# Shaping a minibinder for the R.RsaI endonuclease

A tryptophan sits in a loop of the R.RsaI endonuclease, at a largely helical site that mixes hydrophobic and charged side chains. This enzyme is the target of a 63-residue helical minibinder. Every structure and binding outcome described here is a computational prediction rather than a measurement.

Target sequence: MTTDKSKQDVLSWNVKRIATALKITPEEVRQYFTDGRRVSFVLERRLASEVLLGKITGDEGAGYDIVDKDGHKWEVRSITKDGIYFSPSYMVGSGRKFNEEGFLKKLKEVEGYIAADVESFPDVPFWMVPSMQVLRWWKSGKLGTITKVSRKTALKLLNP

Starting binder: STWDKFERAMRNLVEEYRALRRAIREGGPSPESEALRERARMIAVVFEDFDEVFEEAMRRARQ

Folding the sequences together gives this model.
């Protein structure tokens, strides 16, 4: 029996406390995190330890980002100004190609995707999207031809 | 090195944390020791938020 609902929560950072501890200004903390990749880096760690009570995978070749306390596997993806991809990381980026067979295989291997709106740092909303929901979106054409979805469309899909 | 300001601050915080832990271990209970423990607790909370960045800063601080 599969659930077809995404669950939303928020991870937050206290910018003032961080700045105080580091002996820099809050604006310098915010400027550092205008790069969404830096947000994703720290977010992934907290998702693993605080939300999923599990571990980040230490091996880039593992094909998934987090193993939860029950041994289930998750992919973490960031919603940026350019949107989000619901596909394996090796298919994303310049010079890389989408492969439907690999995408579908990944959906069988992972419990789901965690989509996080890194543009909202320091209060980052995230959604735990079951693999079956991603598959339903794919089959209904809501993820385009390569699983790339604009930010606006992604937020609509995640908040029906 | 050419670390940006945030990553340099993280490295400095790691060095401070190590020094605080040494001072706490060597000192006894006192108002001065409690201030050191409070600072160490604040640093530890920040490390929980940034553990991978902290680990990278630790690696660079050893070089």
């Amino acid at each position: 029996m599969t659930t077809d609902k995404s669950k939303q929560d928020v991870l937050s950072w206290n910018v003032k406390r961080i700045a105080t501890a580091l002996k820099i200004t809050p604006e310098e903390v915010r400027q550092y995190f205008t790069d969404g990749r830096r947000v994703s880096f720290v977010l992934e760690r907290r998702l693993a330890s605080e939300v999923l009570l599990g571990k980040i995978t230490g091996d880039e070749g593992a094909g998934y980002d987090i193993v939860d306390k029950d041994g289930h596997k998750w992919e973490v993806r960031s919603i940026t100004k350019d949107g989000i991809y619901f596909s394996p990381s090796y298919m994303v980026g310049s010079g890389r190609k989408f492969n439907e067979e690999g995408f579908l295989k990944k959906l069988k291997e992972v419990e789901g995707y965690i989509a996080a709106d890194v543009e909202s740092f320091p209060d980052v909303p995230f959604w735990m999207v079951p693999s079956m929901q991603v598959l339903r979106w794919w089959k209904s054409g809501k993820l385009g031809t390569i699983t790339k979805v604009s930010r606006k469309t992604a937020l609509k899909l995640l908040n029906p | 090195s050419t670390w940006d300001k945030f990553e340099r601050a993280m490295r400095n915080l790691v060095e401070e944390y190590r020094a605080l832990r040494r001072a706490i271990r060597e000192g006894g209970p006192s108002p001065e020791s409690e201030a050191l423990r409070e600072r160490a607790r604040m640093i530890a909370v920040v490390f929980e938020d940034f553990d991978e960045v902290f680990e990278e800063a630790m690696r660079r601080a050893r070089q």

Each step makes substitutions in the binder and compares the variant with the best design so far.

## Step 1

Do Met42 to Glu and Met58 to Leu raise, lower or preserve predicted binding?

Result: They raise it, and both are carried forward. The starting design has no reliable placement on the target. Now Glu42, in the binder's second helix, rests against the target's Ala21, while Leu58 in the third helix makes no lasting contact. Glutamate may suit a region bordered by basic residues, but neither substitution is tested alone.

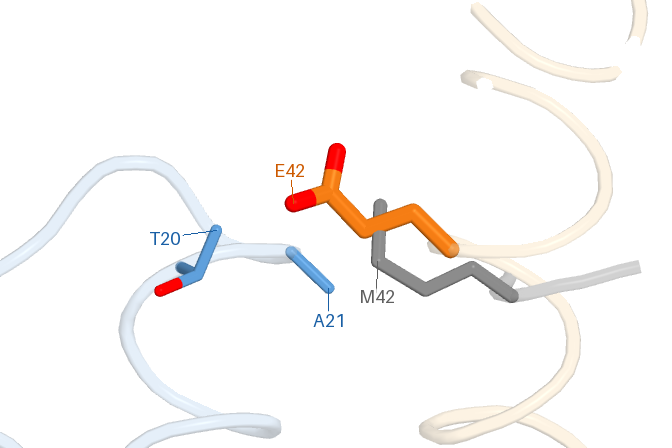
Met42 to Glu near the target's Thr20 and Ala21, with the old side chain gray, the new one orange and target residues blue. In every panel, a dashed line is a polar contact in that particular model; only those that persist from model to model count as bonds in the text.

## Step 2

Which is predicted to bind more tightly, the best design so far or a variant with Ala9 to Leu and Glu16 to Gln?

Result: The best design so far, by a wide margin. In its first helix, Ala9 lies against the target's Leu22 and Glu16 forms a salt bridge with the target's Lys23. The variant cannot be placed with confidence. Leucine may crowd a spot that fits a methyl group, and glutamine gives up the charge.

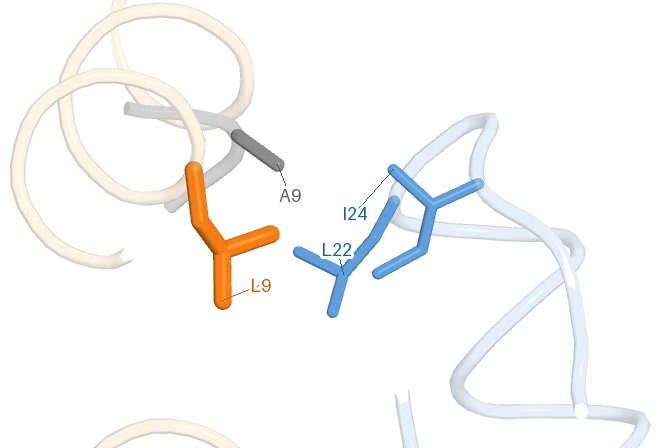
Ala9 to Leu, overlaid on the earlier pose, with the target's Leu22 and Ile24.

## Step 3

What do Arg39 to Gln and Asp51 to Glu do to modelled binding?

Result: They impair it. Arg39, in the second helix, hydrogen-bonds to the backbone of the target's Ala21, despite the like charge of Lys23 nearby. Asp51, in a binder loop, only grazes the target's Arg45. The variant's position is uncertain, perhaps because the shorter glutamine cannot reach that backbone, though Glu51 may contribute.

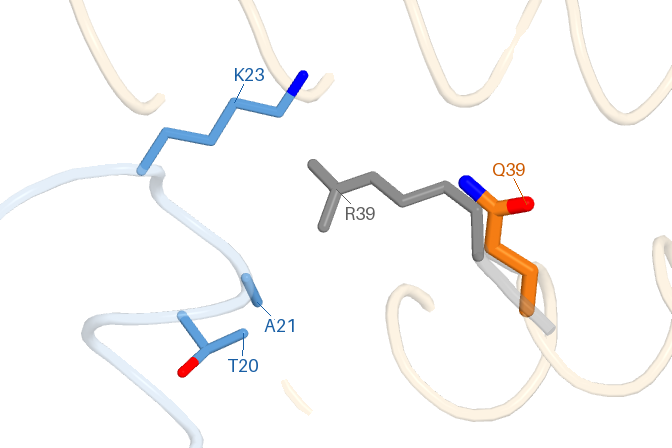
Arg39 to Gln beside the target's Thr20, Ala21 and Lys23.

## Step 4

With Glu16 to Val and Glu42 to Arg, would the binder be expected to lose grip?

Result: Yes, its predicted grip loosens sharply. Glu16's salt bridge to the target's Lys23 and Glu42's contact with Ala21 give way to an unresolved binding mode. Removing two negative charges and adding a positive one plausibly clashes with a target helix that carries Arg17.

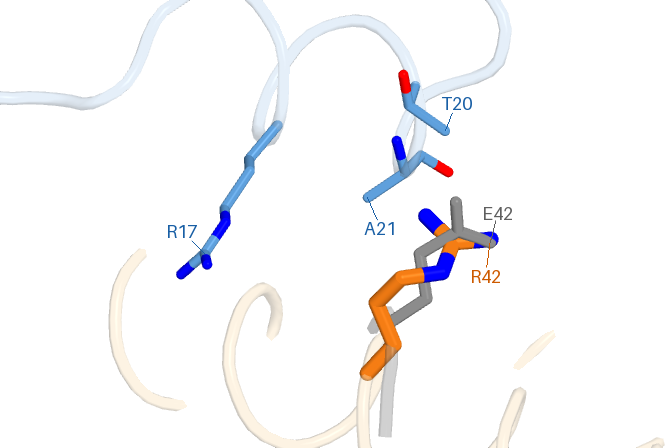
Glu42 to Arg, overlaid on the earlier pose, with the target's Arg17, Thr20 and Ala21.

## Step 5

Does Arg39 to His reduce predicted binding?

Result: Yes, it reduces it, and no dependable pose remains. This lone substitution shows that position 39 matters. Histidine should ease repulsion from the target's Lys23, but it probably lacks the reach for arginine's hydrogen bond to the Ala21 backbone.

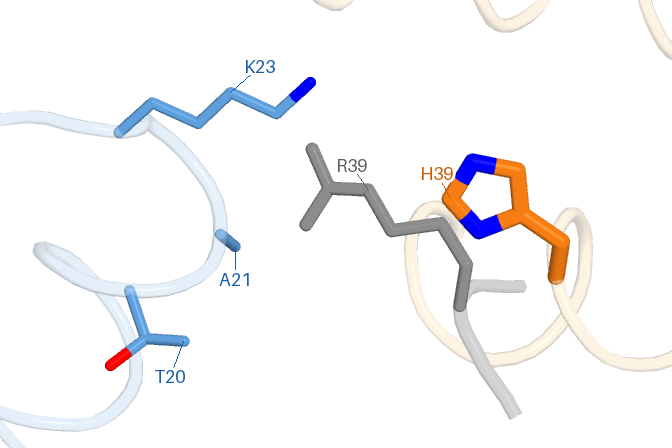
Arg39 to His with the target's Thr20, Ala21 and Lys23.

## Step 6

Do Thr2 to Ile and Asp49 to Gln compromise computed binding?

Result: They don't; they strengthen it greatly, and both are kept. Ile2, in the first helix, touches the target's Glu28 and Gln31 just as threonine does. In the second helix, Asp49 lies against the target's Trp13 and pairs with Arg46. Gln49 gives up that salt bridge, but contacts both Trp13 and Ile18, hydrogen-bonds to Trp13 through its own backbone, and bonds to the backbone of Asn14.

Glutamine is longer than aspartate and can donate hydrogen bonds, which seems to suit this loop. The contacts point to Gln49, although Ile2 may share the credit.

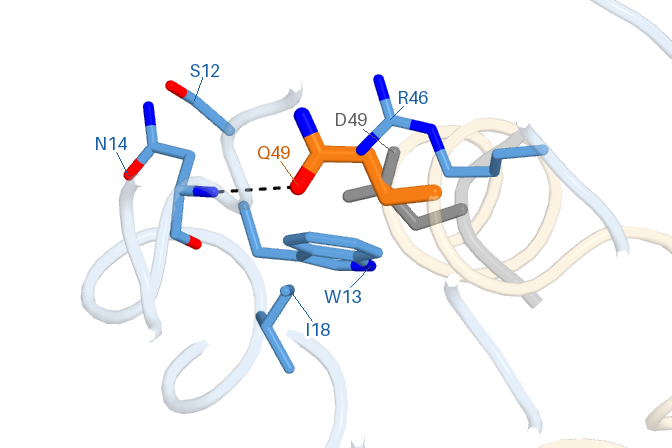
Asp49 to Gln among the target's Ser12, Trp13, Asn14, Ile18 and Arg46.

## Step 7

Is predicted binding raised, lowered or preserved by Glu16 to Leu and Ile43 to Leu?

Result: It is lowered steeply, leaving no trustworthy pose. Leucine cannot replace Glu16's salt bridge to the target's Lys23, while Ile43, in the second helix, merely brushes Ala21. Lost charge is a possible cause, but Glu16 has only been changed alongside another residue.

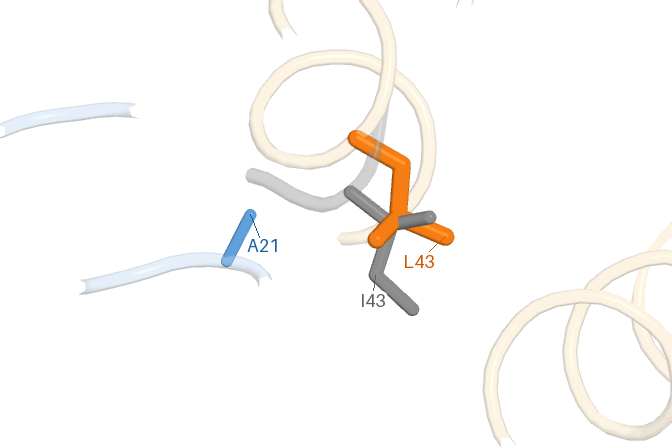
Ile43 to Leu near the target's Ala21.

## Step 8

Which has the tighter modelled hold, the best design so far or a variant with Glu7 to Phe and Val45 to Asn?

Result: The best design so far, by a long way. Its Glu7, in the first helix, touches and hydrogen-bonds to the target's Tyr32, and Val45, in the second, leans on the target's Arg17. The variant finds no convincing placement. Phenylalanine cannot make that hydrogen bond, and asparagine offers less nonpolar surface to arginine's hydrocarbon stem.

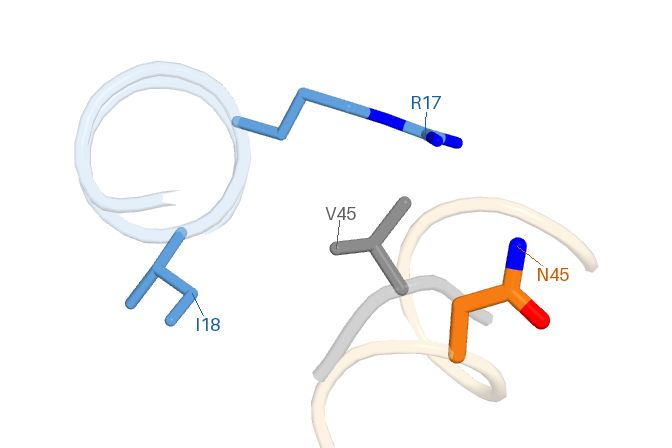
Val45 to Asn with the target's Arg17 and Ile18.

## Step 9

How does Glu48 to Ala affect predicted binding?

Result: It impairs binding. Glu48, in the second helix, has only a glancing contact with the target's Glu50. Alanine skims Arg46 and Glu50, and the binder's Phe6 gains contact with the target's Ile24. These contacts do not explain the decline.

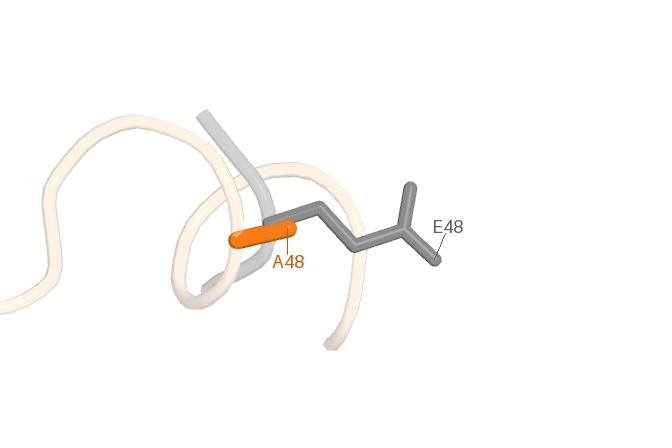
Glu48 to Ala, with no target residue close enough to be drawn.

## Step 10

Would an Arg39 to Tyr variant be predicted to lose grip?

Result: Yes, its grip loosens greatly, and its placement becomes uncertain. Tyrosine can donate a hydrogen bond, but its rigid ring may be unable to aim at the target's Ala21 backbone as flexible arginine does.

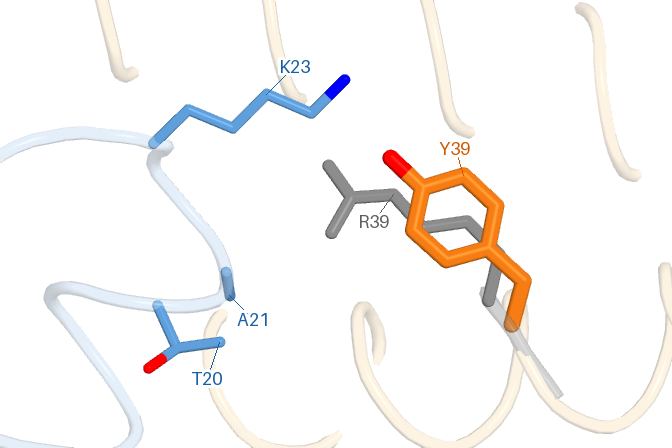
Arg39 to Tyr, overlaid on the earlier pose, with the target's Thr20, Ala21 and Lys23.

## Step 11

Do Phe6 to Leu and Glu7 to Ile reduce computed binding?

Result: Yes, substantially. Phe6, in the first helix, nestles among the target's Leu22, Val29, Tyr32 and Phe33, whereas Leu6 reaches only Tyr32. Ile7 loses glutamate's hydrogen bond and packing with Tyr32, and the binder's Lys5 leaves the target's Ile24. New contacts from the binder's Ile2, Arg39 and Val46 apparently cannot compensate. Leucine may underfill this hydrophobic patch.

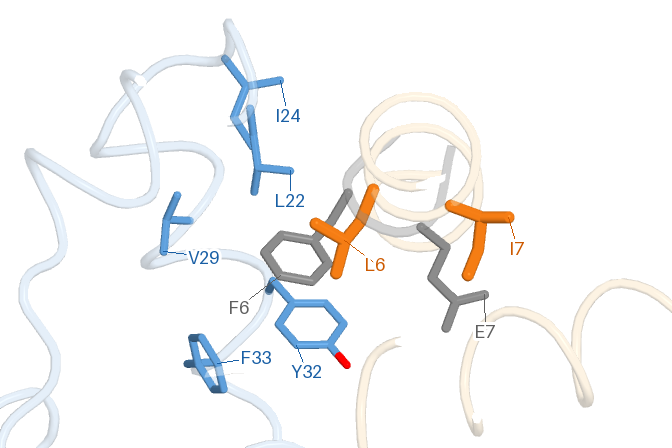
Phe6 to Leu and Glu7 to Ile with the target's Leu22, Ile24, Val29, Tyr32 and Phe33.

## Step 12

Is predicted binding compromised by Phe6 to Tyr and Phe50 to Ser?

Result: Yes, it is compromised. Tyr6 stays in the patch, exchanging the target's Val29 for Ile24. Phe50, in the second helix, contacts the target's Trp13, Ile18, Phe33 and Val42, but serine scarcely reaches the last two. The binder's Glu7 also lets go of Tyr32. Lost hydrophobic bulk may outweigh the gains, which include a salt bridge from Asp51 to the target's Arg38.

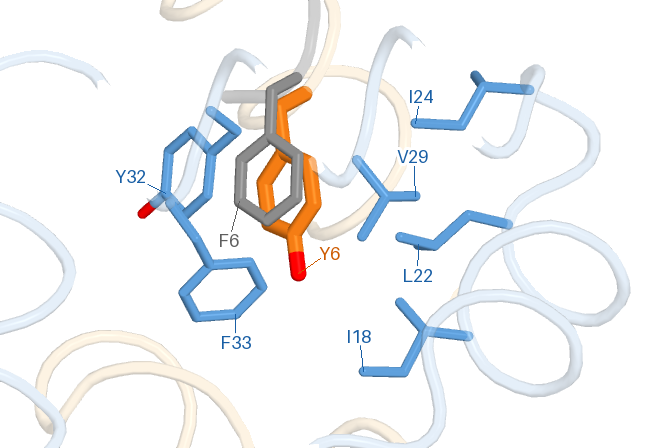
Phe6 to Tyr among the target's Ile18, Leu22, Ile24, Val29, Tyr32 and Phe33.

## Step 13

Does Val45 to Phe raise, lower or preserve modelled binding?

Result: It raises it, and Phe45 is carried forward. Valine touches only the target's Arg17, while the ring covers Asn14 as well, and the binder's Val46 gains contact with the target's Ile18. A broad aromatic face probably suits these flat-ended polar side chains. Glu16's salt bridge to Lys23 disappears, so that pairing looks dispensable here.

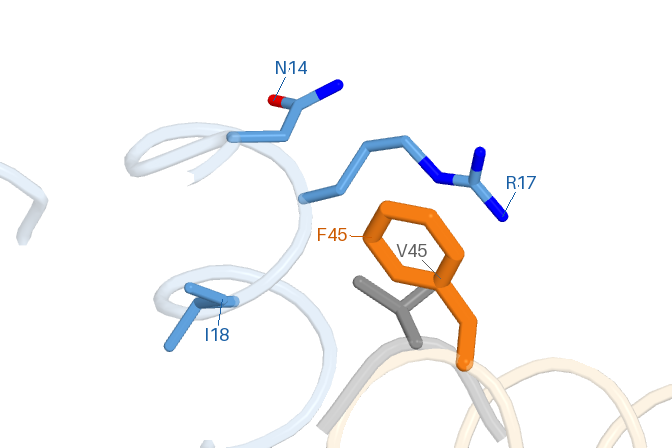
Val45 to Phe with the target's Asn14, Arg17 and Ile18.

## Step 14

Which should bind more tightly in the model, the best design so far or a variant with Phe6 to Ile and Gln49 to Thr?

Result: The best design so far, and by far. Phe6's hydrophobic contacts and Gln49's hydrogen bonds to the target's Trp13 and Asn14 give way to an ill-defined pose. Both replacements are shorter and branch near the backbone, so either may fall short of its partners.

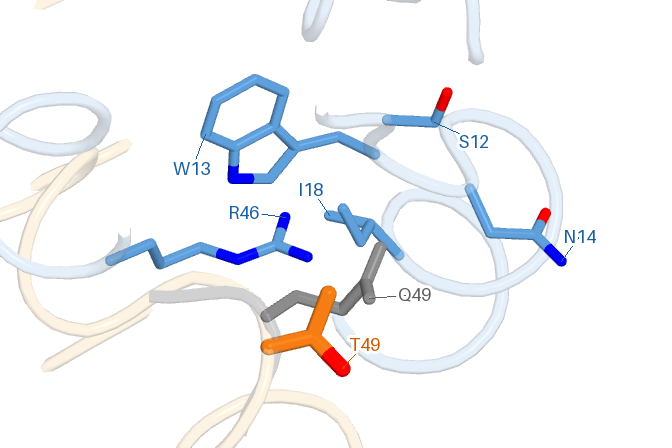
Gln49 to Thr, overlaid on the earlier pose, with the target's Ser12, Trp13, Asn14, Ile18 and Arg46.

## Step 15

What do Phe50 to Leu and Val53 to Asp do to predicted binding?

Result: They enhance it, and both are kept. Of phenylalanine's partners, Leu50 retains only the target's Phe33. In the binder's loop, Val53 touches the target's Phe41 and Arg45, but Asp53 has no stable contact.

These losses do not explain the gain, which may come from shifts elsewhere. The binder's Glu42 trades its Ala21 contact for a salt bridge with Arg17, Arg39 settles against Ala21, and Phe6 exchanges Phe33 for Ile24, although Glu7 packs less against Tyr32.

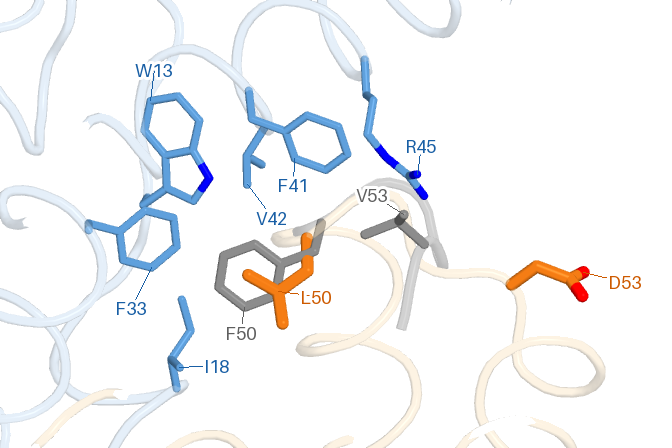
Phe50 to Leu and Val53 to Asp with the target's Trp13, Ile18, Phe33, Phe41, Val42 and Arg45.

## Step 16

Would Gln49 to His and Asp51 to Tyr be expected to loosen the binder's grip?

Result: Yes, markedly. His49 keeps its backbone hydrogen bond to the target's Trp13 and touches Arg46, but loses the packing on Trp13 and Ile18 and the bond to Asn14. Asp51 by now holds the target's Arg45 through packing, a salt bridge and a backbone hydrogen bond, and also bonds to Ser49. Tyr51 keeps none of this. Regained contacts from the binder's Phe6 and Glu16 seem insufficient to offset these losses.

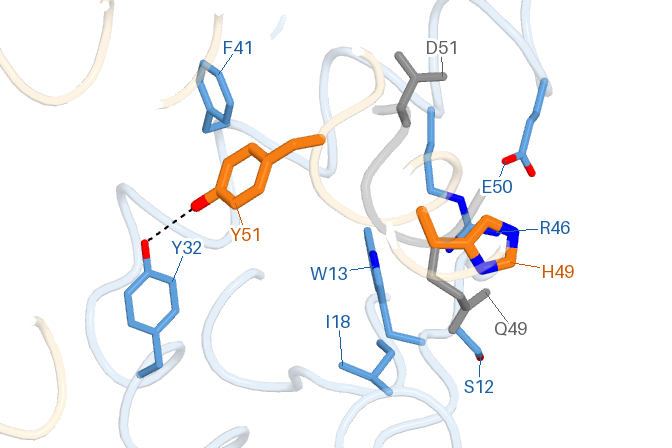
Gln49 to His and Asp51 to Tyr with target residues including Trp13, Ile18 and Arg46.

## Step 17

Do Arg39 to Leu and Asp51 to Glu reduce predicted binding?

Result: Yes, severely, and no reliable pose emerges. Leucine's side chain cannot hydrogen-bond to the target's Ala21 backbone. Glutamate keeps aspartate's charge, but its extra length may upset the fit with the target's Arg45 and Ser49. The two effects cannot be separated.

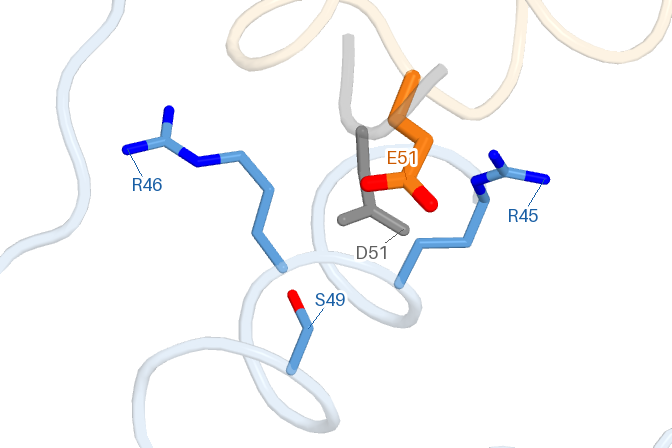
Asp51 to Glu, overlaid on the earlier pose, with the target's Arg45, Arg46 and Ser49.

## What this target wants from a binder

The best design overall comes from step 15. It is predicted to bind far better than the start, with a confidently modelled interface.

Final binder: SIWDKFERAMRNLVEEYRALRRAIREGGPSPESEALRERAREIAFVFEQLDEDFEEALRRARQ

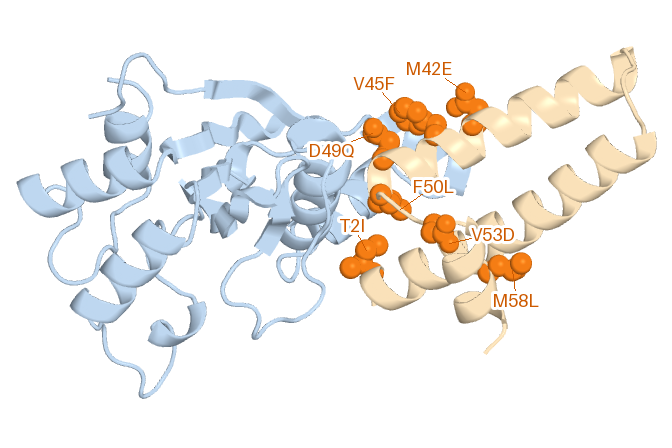
The final complex, with the target pale blue, the binder pale orange and side chains that differ from the start as orange spheres.

On the binder's first helix, the predictions favor aromatic Phe6 against the target's Leu22, Ile24 and Tyr32, with small Ala9 and hydrophobic Met10 and Leu13 around Leu22. The binder's Trp3 also contacts Tyr32 and Arg38 and hydrogen-bonds to Asp35, while Ile2 and Lys5 engage Glu28. Positions 3, 5, 10 and 13 are never varied.

On the second helix and following loop, they favor long, flexible Arg39 for the target's Ala21 backbone, acidic Glu42 for Arg17 and aromatic Phe45 over Asn14 and Arg17. Gln49 supplies an amide for the Trp13 loop, Leu50 a hydrophobic partner for Phe33, and Asp51 a short acid for Arg45 and Ser49.

The predictions argue against replacing Arg39 or trimming Glu48 to alanine. Less certainly, because the substitutions come in pairs, they disfavor nonaromatic residues at 6, hydrophobic ones at 7, bulk at 9, positive charge at 42, small polar residues at 45 or 50, and replacing Glu16, Gln49 or Asp51.